Researcher: The target is RelE, the toxin of a bacterial toxin-antitoxin addiction module, and the binder is a nanobody.

Target sequence: MEINKTSKFTKSAKRLAKRYKKFTNDLITLNNELQNGVKTSIDLGDNFYKIRLKNSSNLSGKSGGFRVVYFLKTNENEIYLLDIYSKNDVSNISKDKLIQLAKASHLIQ

Starting nanobody: EVQLVESGGGVVQPGRSLRLSCAASGFTISGDDMHWVRQAPGKGLEWIGNIGLGGFTEYNPSLKSLVTISRDDSTNTLYLQMNSLRAEDTAIYYCARDSDDSEDLVFDYWGKGTLVTVSS

Here is the predicted structure of the unmutated complex.
Amino acid sequence: MEINKTSKFTKSAKRLAKRYKKFTNDLITLNNELQNGVKTSIDLGDNFYKIRLKNSSNLSGKSGGFRVVYFLKTNENEIYLLDIYSKNDVSNISKDKLIQLAKASHLIQ
Amino acid sequence: EVQLVESGGGVVQPGRSLRLSCAASGFTISGDDMHWVRQAPGKGLEWIGNIGLGGFTEYNPSLKSLVTISRDDSTNTLYLQMNSLRAEDTAIYYCARDSDDSEDLVFDYWGKGTLVTVSS
């Protein structure tokens, strides 16, 4: 399984790192989980998926943690991290936004 | 003061491997996106890839199977591992720091580069 990041994921991660002191550790945890294989994720349709990630800077549980959205490129060979956000800032991400992010990274037409 | 110093270049035979280093000072490399870029003689700059927060990487698709970017946070050092080197990999290799909050790929600090020559 190959794990790739996108420009939008990078920018969002940098913003969260400025706001949350322990955020880099949460990203290291995410990377380790992805390297060991994704055990659970929420299927959003059209090869889009969402993962919950604990916010170590804010111990409000899963409802107050981070969400990572990704695209699975054909036959589970490659994961493309599209965006990351705090549930405190964004309640849900629309399918139109997911499509827009994937197009920006040239993953779909 | 931000400084980036590449090392590890030299003359290597085709088919061999080589690891380049980029020693960083004046900032913590794990807090930024760090890039490798190369320039072959008479050609423009070619982006190789980057490593960023959490250790996540991104590569130029044409080079993806030949290179690996890593870092050692304890020594504040960025690495580029190159395998199966070919004559066309002859270039000056630079490490660079990504500028903050830019939509475009813009680097605010560059090293002076290290020359890799792939030759029999």

Where is the site?

Modeller: It spans the target's N-terminal strand, the helices that follow, and part of a later strand. It is rich in lysine and includes a hydrophobic patch. Numbering runs sequentially along each chain, without an antibody scheme. The structures, and each verdict on binding, are computed rather than measured.

Researcher: Each round makes one mutation in the baseline, the best design so far. Does F56T, in CDR2, leave affinity intact?

Modeller: No, predicted affinity drops sharply. Phe56 rests against the target's Ile3, Lys5, Phe9, Leu27, Leu30, Asn31, Leu34 and Leu81. With threonine, the binder has no reliable placement. A small polar side chain probably cannot cover this largely hydrophobic patch.

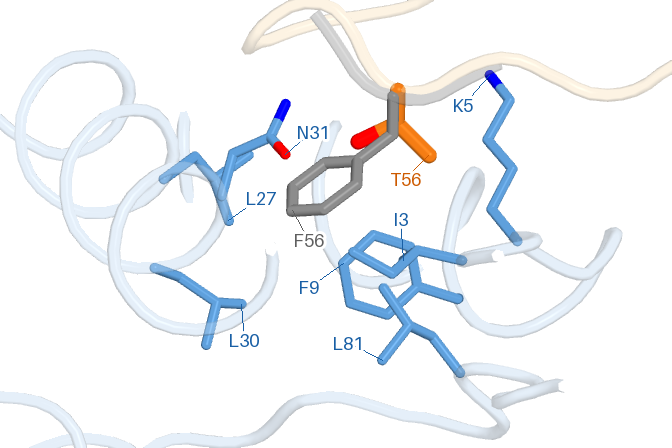
F56T is overlaid on the earlier pose near target Ile3, Phe9, Leu27 and Leu30, with the old side chain gray, the new one orange and target residues blue. Each close-up shows one of several predicted models, with close polar atoms joined by dashes; only those that persist from model to model count as bonds in the text.

Researcher: True or false: D101E, in CDR3, would favor binding.

Modeller: False; predicted binding is unaffected. Neither acid keeps a steady contact with the target, so the extra length has no evident use.

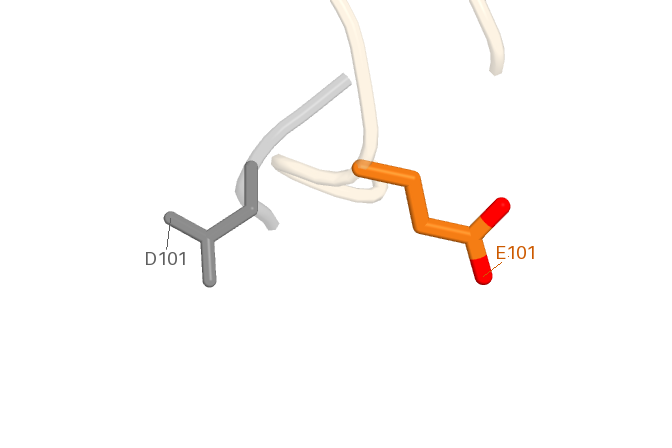
D101E is shown with the old binder laid onto the new pose and no target residue near enough to draw.

Researcher: Imagine the baseline with only E58D, in CDR2. How would affinity compare?

Modeller: It is predicted to be comparable. Glu58 lies against target Lys5, and the shorter aspartate keeps both the contact and the charge.

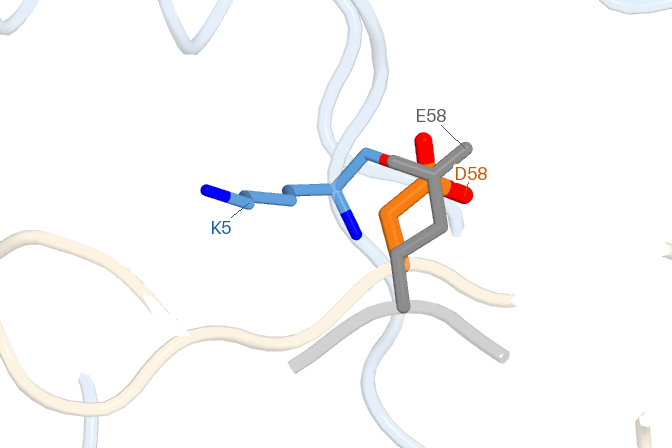
E58D is shown beside target Lys5.

Researcher: Is F56M tolerated without loss of affinity?

Modeller: No, the predicted loss is large. Phenylalanine's seat on the hydrophobic patch gives way to an uncertain pose. Methionine is nonpolar but flexible, so this result and threonine's suggest that the ring's size and shape matter.

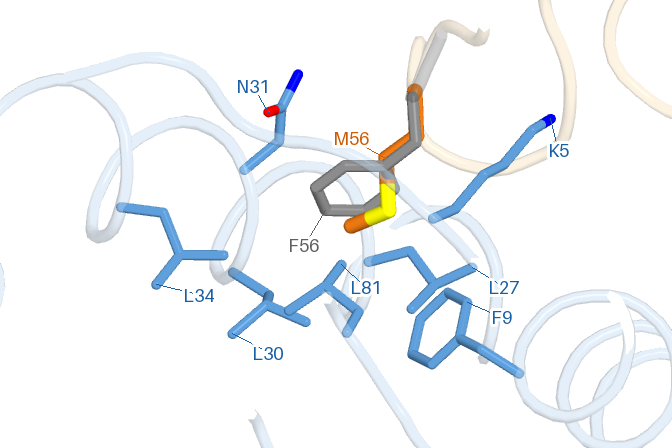
F56M is shown among target Phe9, Leu27, Leu30, Leu34 and Leu81.

Researcher: Does E103Q, in CDR3, weaken binding?

Modeller: No, modelled binding looks unaffected. Glu103 forms a salt bridge with target Lys11, whereas neutral glutamine makes no lasting contact. That bridge apparently contributes little here.

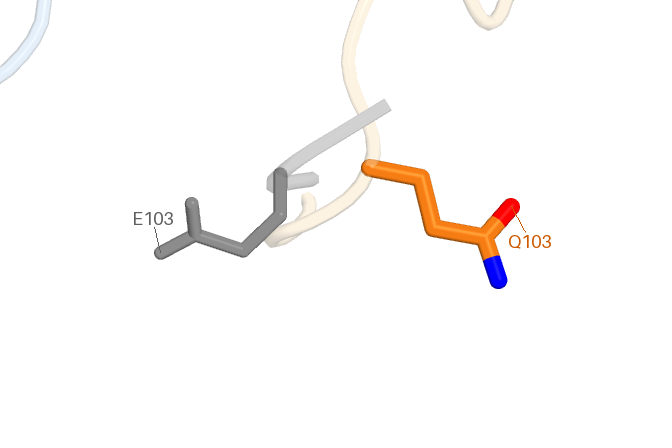
E103Q is shown with the old binder laid onto the new pose and no target residue within drawing range.

Researcher: Does G52E, in CDR2, leave affinity intact?

Modeller: No, computed affinity falls steeply. Gly52 only grazes target Lys5, and the glutamate variant cannot be placed with confidence. Although an acid might seem to suit a nearby lysine, there may be no room for it.

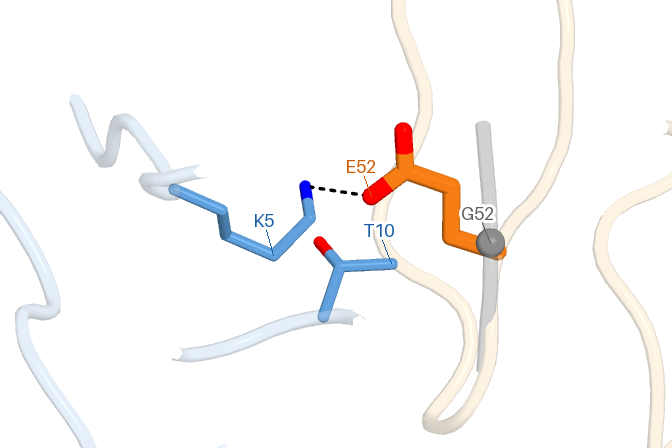
G52E is shown with target Lys5 and Thr10.

Researcher: True or false: next door, L53F would favor binding.

Modeller: False; it is predicted to disfavor binding strongly. Leu53 sits against Ala13 and Lys14 on a target helix, while phenylalanine leaves no dependable pose. The rigid ring may be too bulky there.

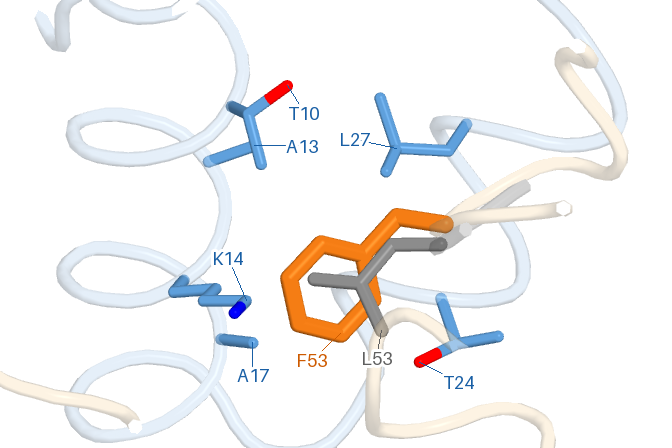
L53F is shown near target Ala13, Lys14, Ala17, Thr24 and Leu27.

Researcher: Suppose the only mutation is T57L, also in CDR2. How would affinity compare?

Modeller: Predicted affinity is higher, and this becomes the baseline. Thr57 only brushes target Ile3, Asn4 and Lys5, whereas Leu57 makes a backbone-to-backbone hydrogen bond with Lys5. Leucine may therefore act indirectly, helping the main chain settle along the target's strand.

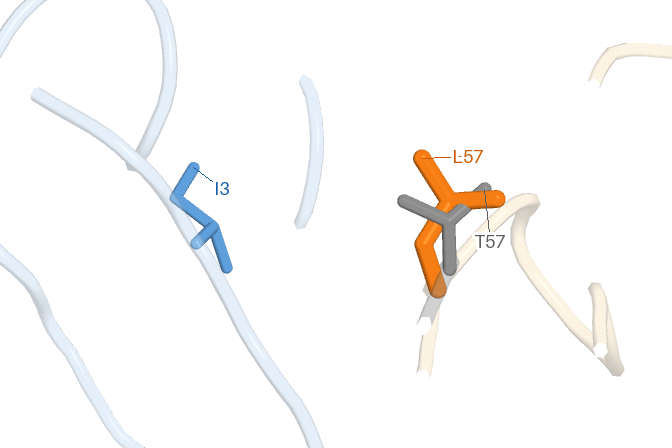
T57L is shown beside target Ile3.

Researcher: Is D104G, in CDR3, tolerated without loss of affinity?

Modeller: Yes, with predicted affinity unchanged. Aspartate and glycine both just skim target Lys11, so there seems little to lose. The baseline keeps Asp104.

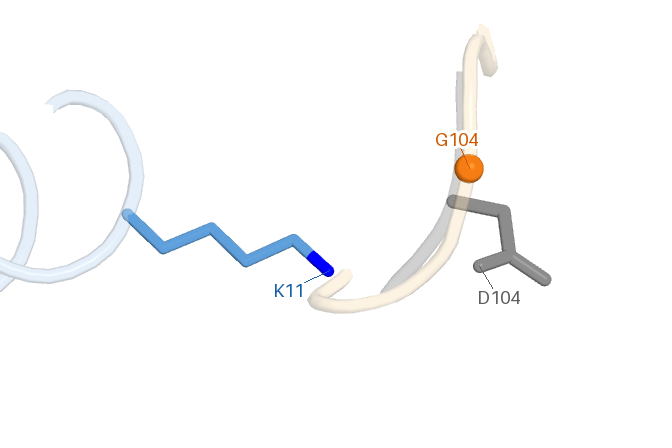
D104G is shown beside target Lys11.

Researcher: Does G54I, in CDR2, weaken binding?

Modeller: Yes, greatly, in the prediction. The backbone of Gly54 hydrogen-bonds to target Asn31, and with isoleucine no convincing pose emerges. A branched side chain probably obstructs this close approach to the helix.

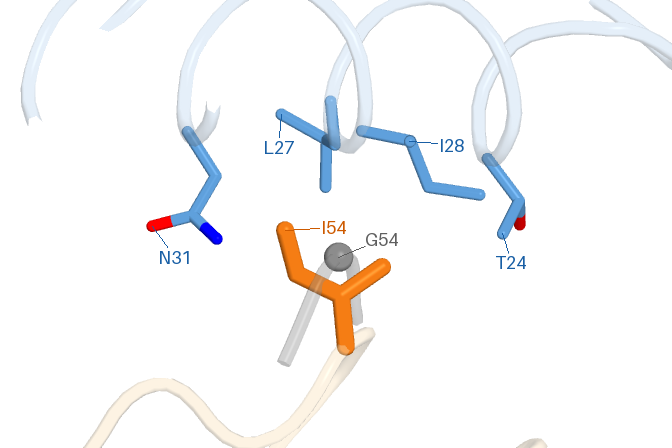
G54I is shown with target Thr24, Leu27, Ile28 and Asn31.

Researcher: Does G54R leave affinity intact?

Modeller: No, predicted affinity drops sharply again. The arrangement bonded to target Asn31 gives way to an unreliable one. Since such different side chains both fare badly, the position likely needs glycine's small size or backbone freedom.

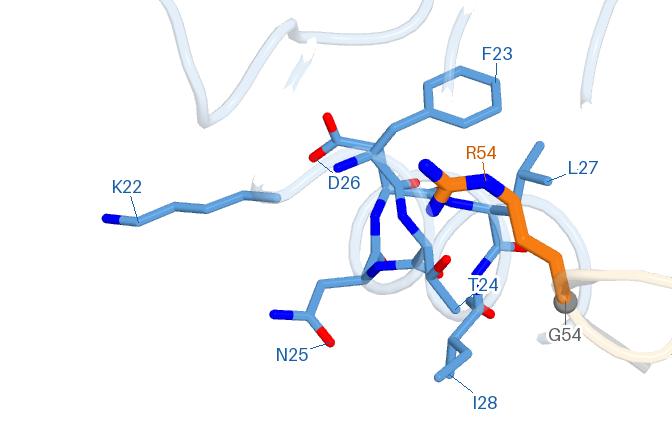
G54R is overlaid on the earlier pose beside target residues Lys22 through Ile28.

Researcher: True or false: D33F, in CDR1, would favor binding relative to the baseline.

Modeller: False; computed binding is about the same, so Asp33 stays. Its salt bridge to target Lys5 is traded for ring contacts with target Thr10 and Lys14, and binder Glu58 gains hydrogen bonds to target Thr10 and the Ser7 backbone. However, binder Leu53 and Asp100 let go of target Lys14, and framework Lys64 loses a hydrogen bond to target Tyr80. The gains and losses may cancel.

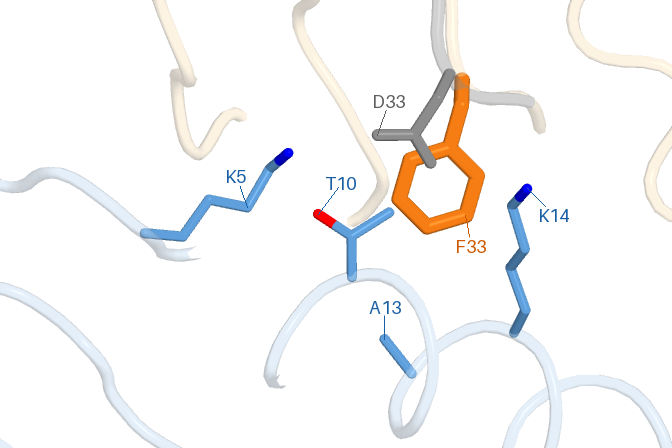
D33F is shown with target Lys5, Thr10, Ala13 and Lys14.

Researcher: Picture the baseline with only D100L, in CDR3. How would affinity compare?

Modeller: It is predicted to be higher, so D100L joins T57L in the baseline. Asp100 forms a salt bridge with target Lys14 and leans on Lys18. Leu100 instead lies against Lys14, whose long carbon chain can suit a nonpolar partner, and hydrogen-bonds to Lys18 through its backbone.

Binder Leu53 loses contact with target Lys14, but the backbone of binder Ser102 now bonds to that lysine. Binder Glu103 and Asp104 also gain salt bridges to target Arg15 and Lys11, respectively. The benefit may come from the whole loop resettling.

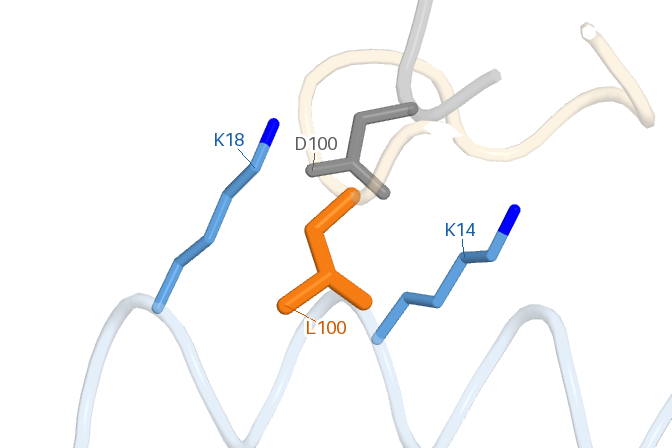
D100L is shown with target Lys14 and Lys18.

Researcher: Is E58W tolerated without loss of affinity?

Modeller: No, predicted affinity falls. Tryptophan extends the contact from target Lys5 to Thr6 and Ser7, while binder Phe56 loses touch with target Leu34. Given that aspartate is tolerated in the earlier round, a negative charge near Lys5 may be worth more than added surface.

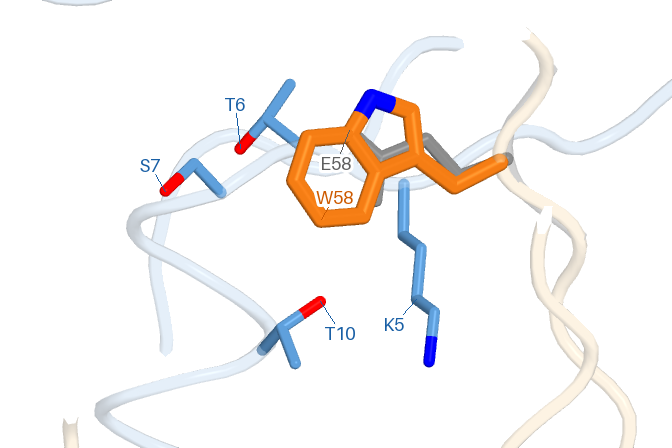
E58W is shown with target Lys5, Thr6, Ser7 and Thr10.

Researcher: Does D101Q weaken binding?

Modeller: No, modelled binding looks unaffected, and the baseline stands. Asp101 now has a backbone hydrogen bond to target Lys18, which glutamine scarcely reaches. Binder Phe56 also loses target Leu34 here, so neither contact appears essential.

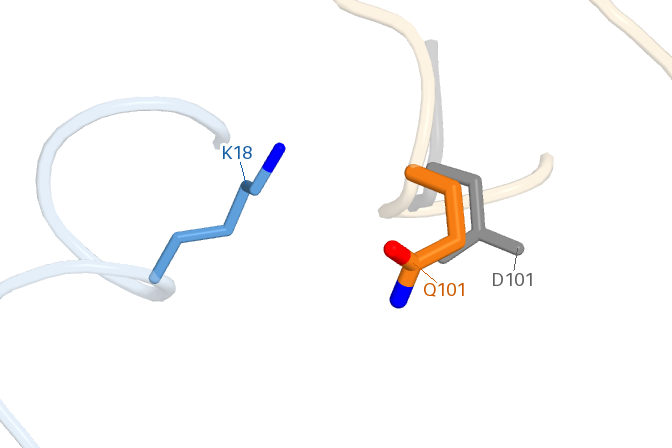
D101Q is shown beside target Lys18.

Researcher: Does D104T leave affinity intact?

Modeller: No, computed affinity drops. In this baseline Asp104 has a salt bridge to target Lys11 and a backbone hydrogen bond to target Lys14. Threonine holds neither, and the links from binder Ser102 and Glu103 to target Lys14 and Arg15 go too. Glycine is probably harmless in the earlier round because the position is hardly engaged before D100L.

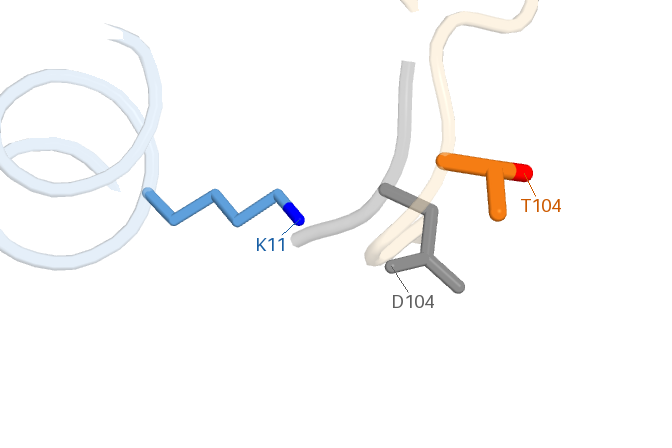
D104T is shown beside target Lys11.

Researcher: True or false: N50S, in CDR2, would favor binding.

Modeller: False; it is expected to disfavor binding. Both asparagine and serine hydrogen-bond to target Lys5. Binder Glu58 gains a salt bridge to that lysine, and binder Phe56 loses its seemingly dispensable contact with target Leu34. These contacts do not explain the decline.

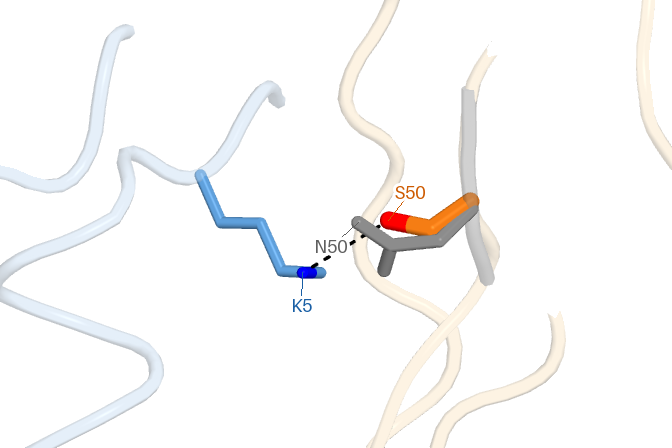
N50S is shown beside target Lys5.

Researcher: Imagine D33F on the present baseline. How would affinity compare?

Modeller: Predicted affinity is much higher, and the mutation is kept. Asp33's salt bridge to target Lys5 is replaced by a ring lying against Lys5, Thr10 and Lys14. Binder Leu57 adds a backbone-to-backbone hydrogen bond with target Ile3, binder Glu58 forms a salt bridge with target Lys5, and binder Glu103 settles against target Arg15. Binder Phe56 and Leu100 lose their contacts with target Leu34 and Lys14, respectively.

Only D100L separates this round from the neutral D33F round, so the benefit depends on it, perhaps because the resettled CDR3 lets the ring fit better.

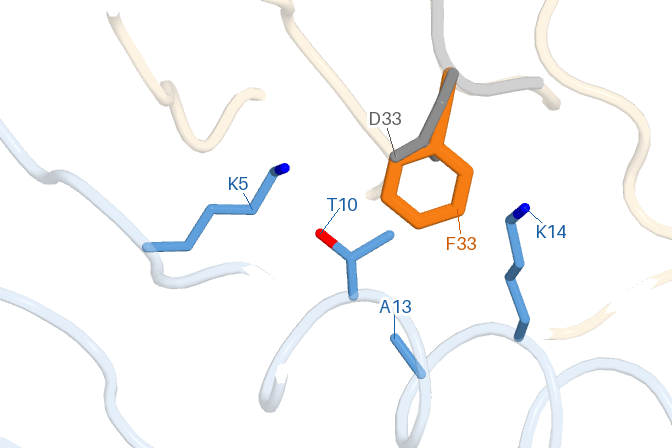
D33F is shown among target Lys5, Thr10, Ala13 and Lys14.

Researcher: Which design ranks best overall?

Modeller: The one carrying D33F, T57L and D100L. Its predicted binding is far better than the start's, and its interface is modelled with confidence.

Final sequence: EVQLVESGGGVVQPGRSLRLSCAASGFTISGDFMHWVRQAPGKGLEWIGNIGLGGFLEYNPSLKSLVTISRDDSTNTLYLQMNSLRAEDTAIYYCARDSLDSEDLVFDYWGKGTLVTVSS

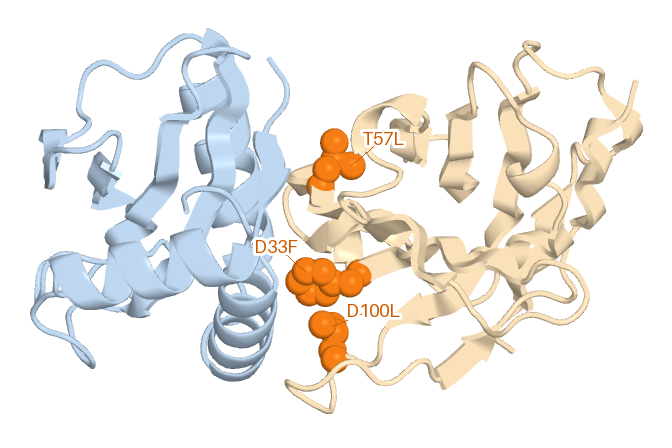
The whole final complex is shown with the target pale blue, the binder pale orange, and the D33F, T57L and D100L side chains as orange spheres.

Researcher: What does this target want from a binder?

Modeller: The predictions favor a closely fitted CDR2, with Phe56 on the hydrophobic patch, glycines at 52 and 54, leucine at 53, and Leu57 pairing its backbone with the target's strand. Around target Lys5, they favor binder Asn50 and an acid at 58.

Along the target's lysine-rich helix, they favor Phe33 together with Leu100, plus Asp104 facing target Lys11. A positive surface evidently does not need an acid opposite every lysine. Binder position 101 tolerates the mutations tried, as does 103 in the starting design.

They disfavor threonine or methionine at 56, added bulk at 52 to 54, tryptophan at 58, serine at 50, and threonine at 104 once that aspartate is engaged. They also suggest revisiting a neutral mutation after the interface around it changes.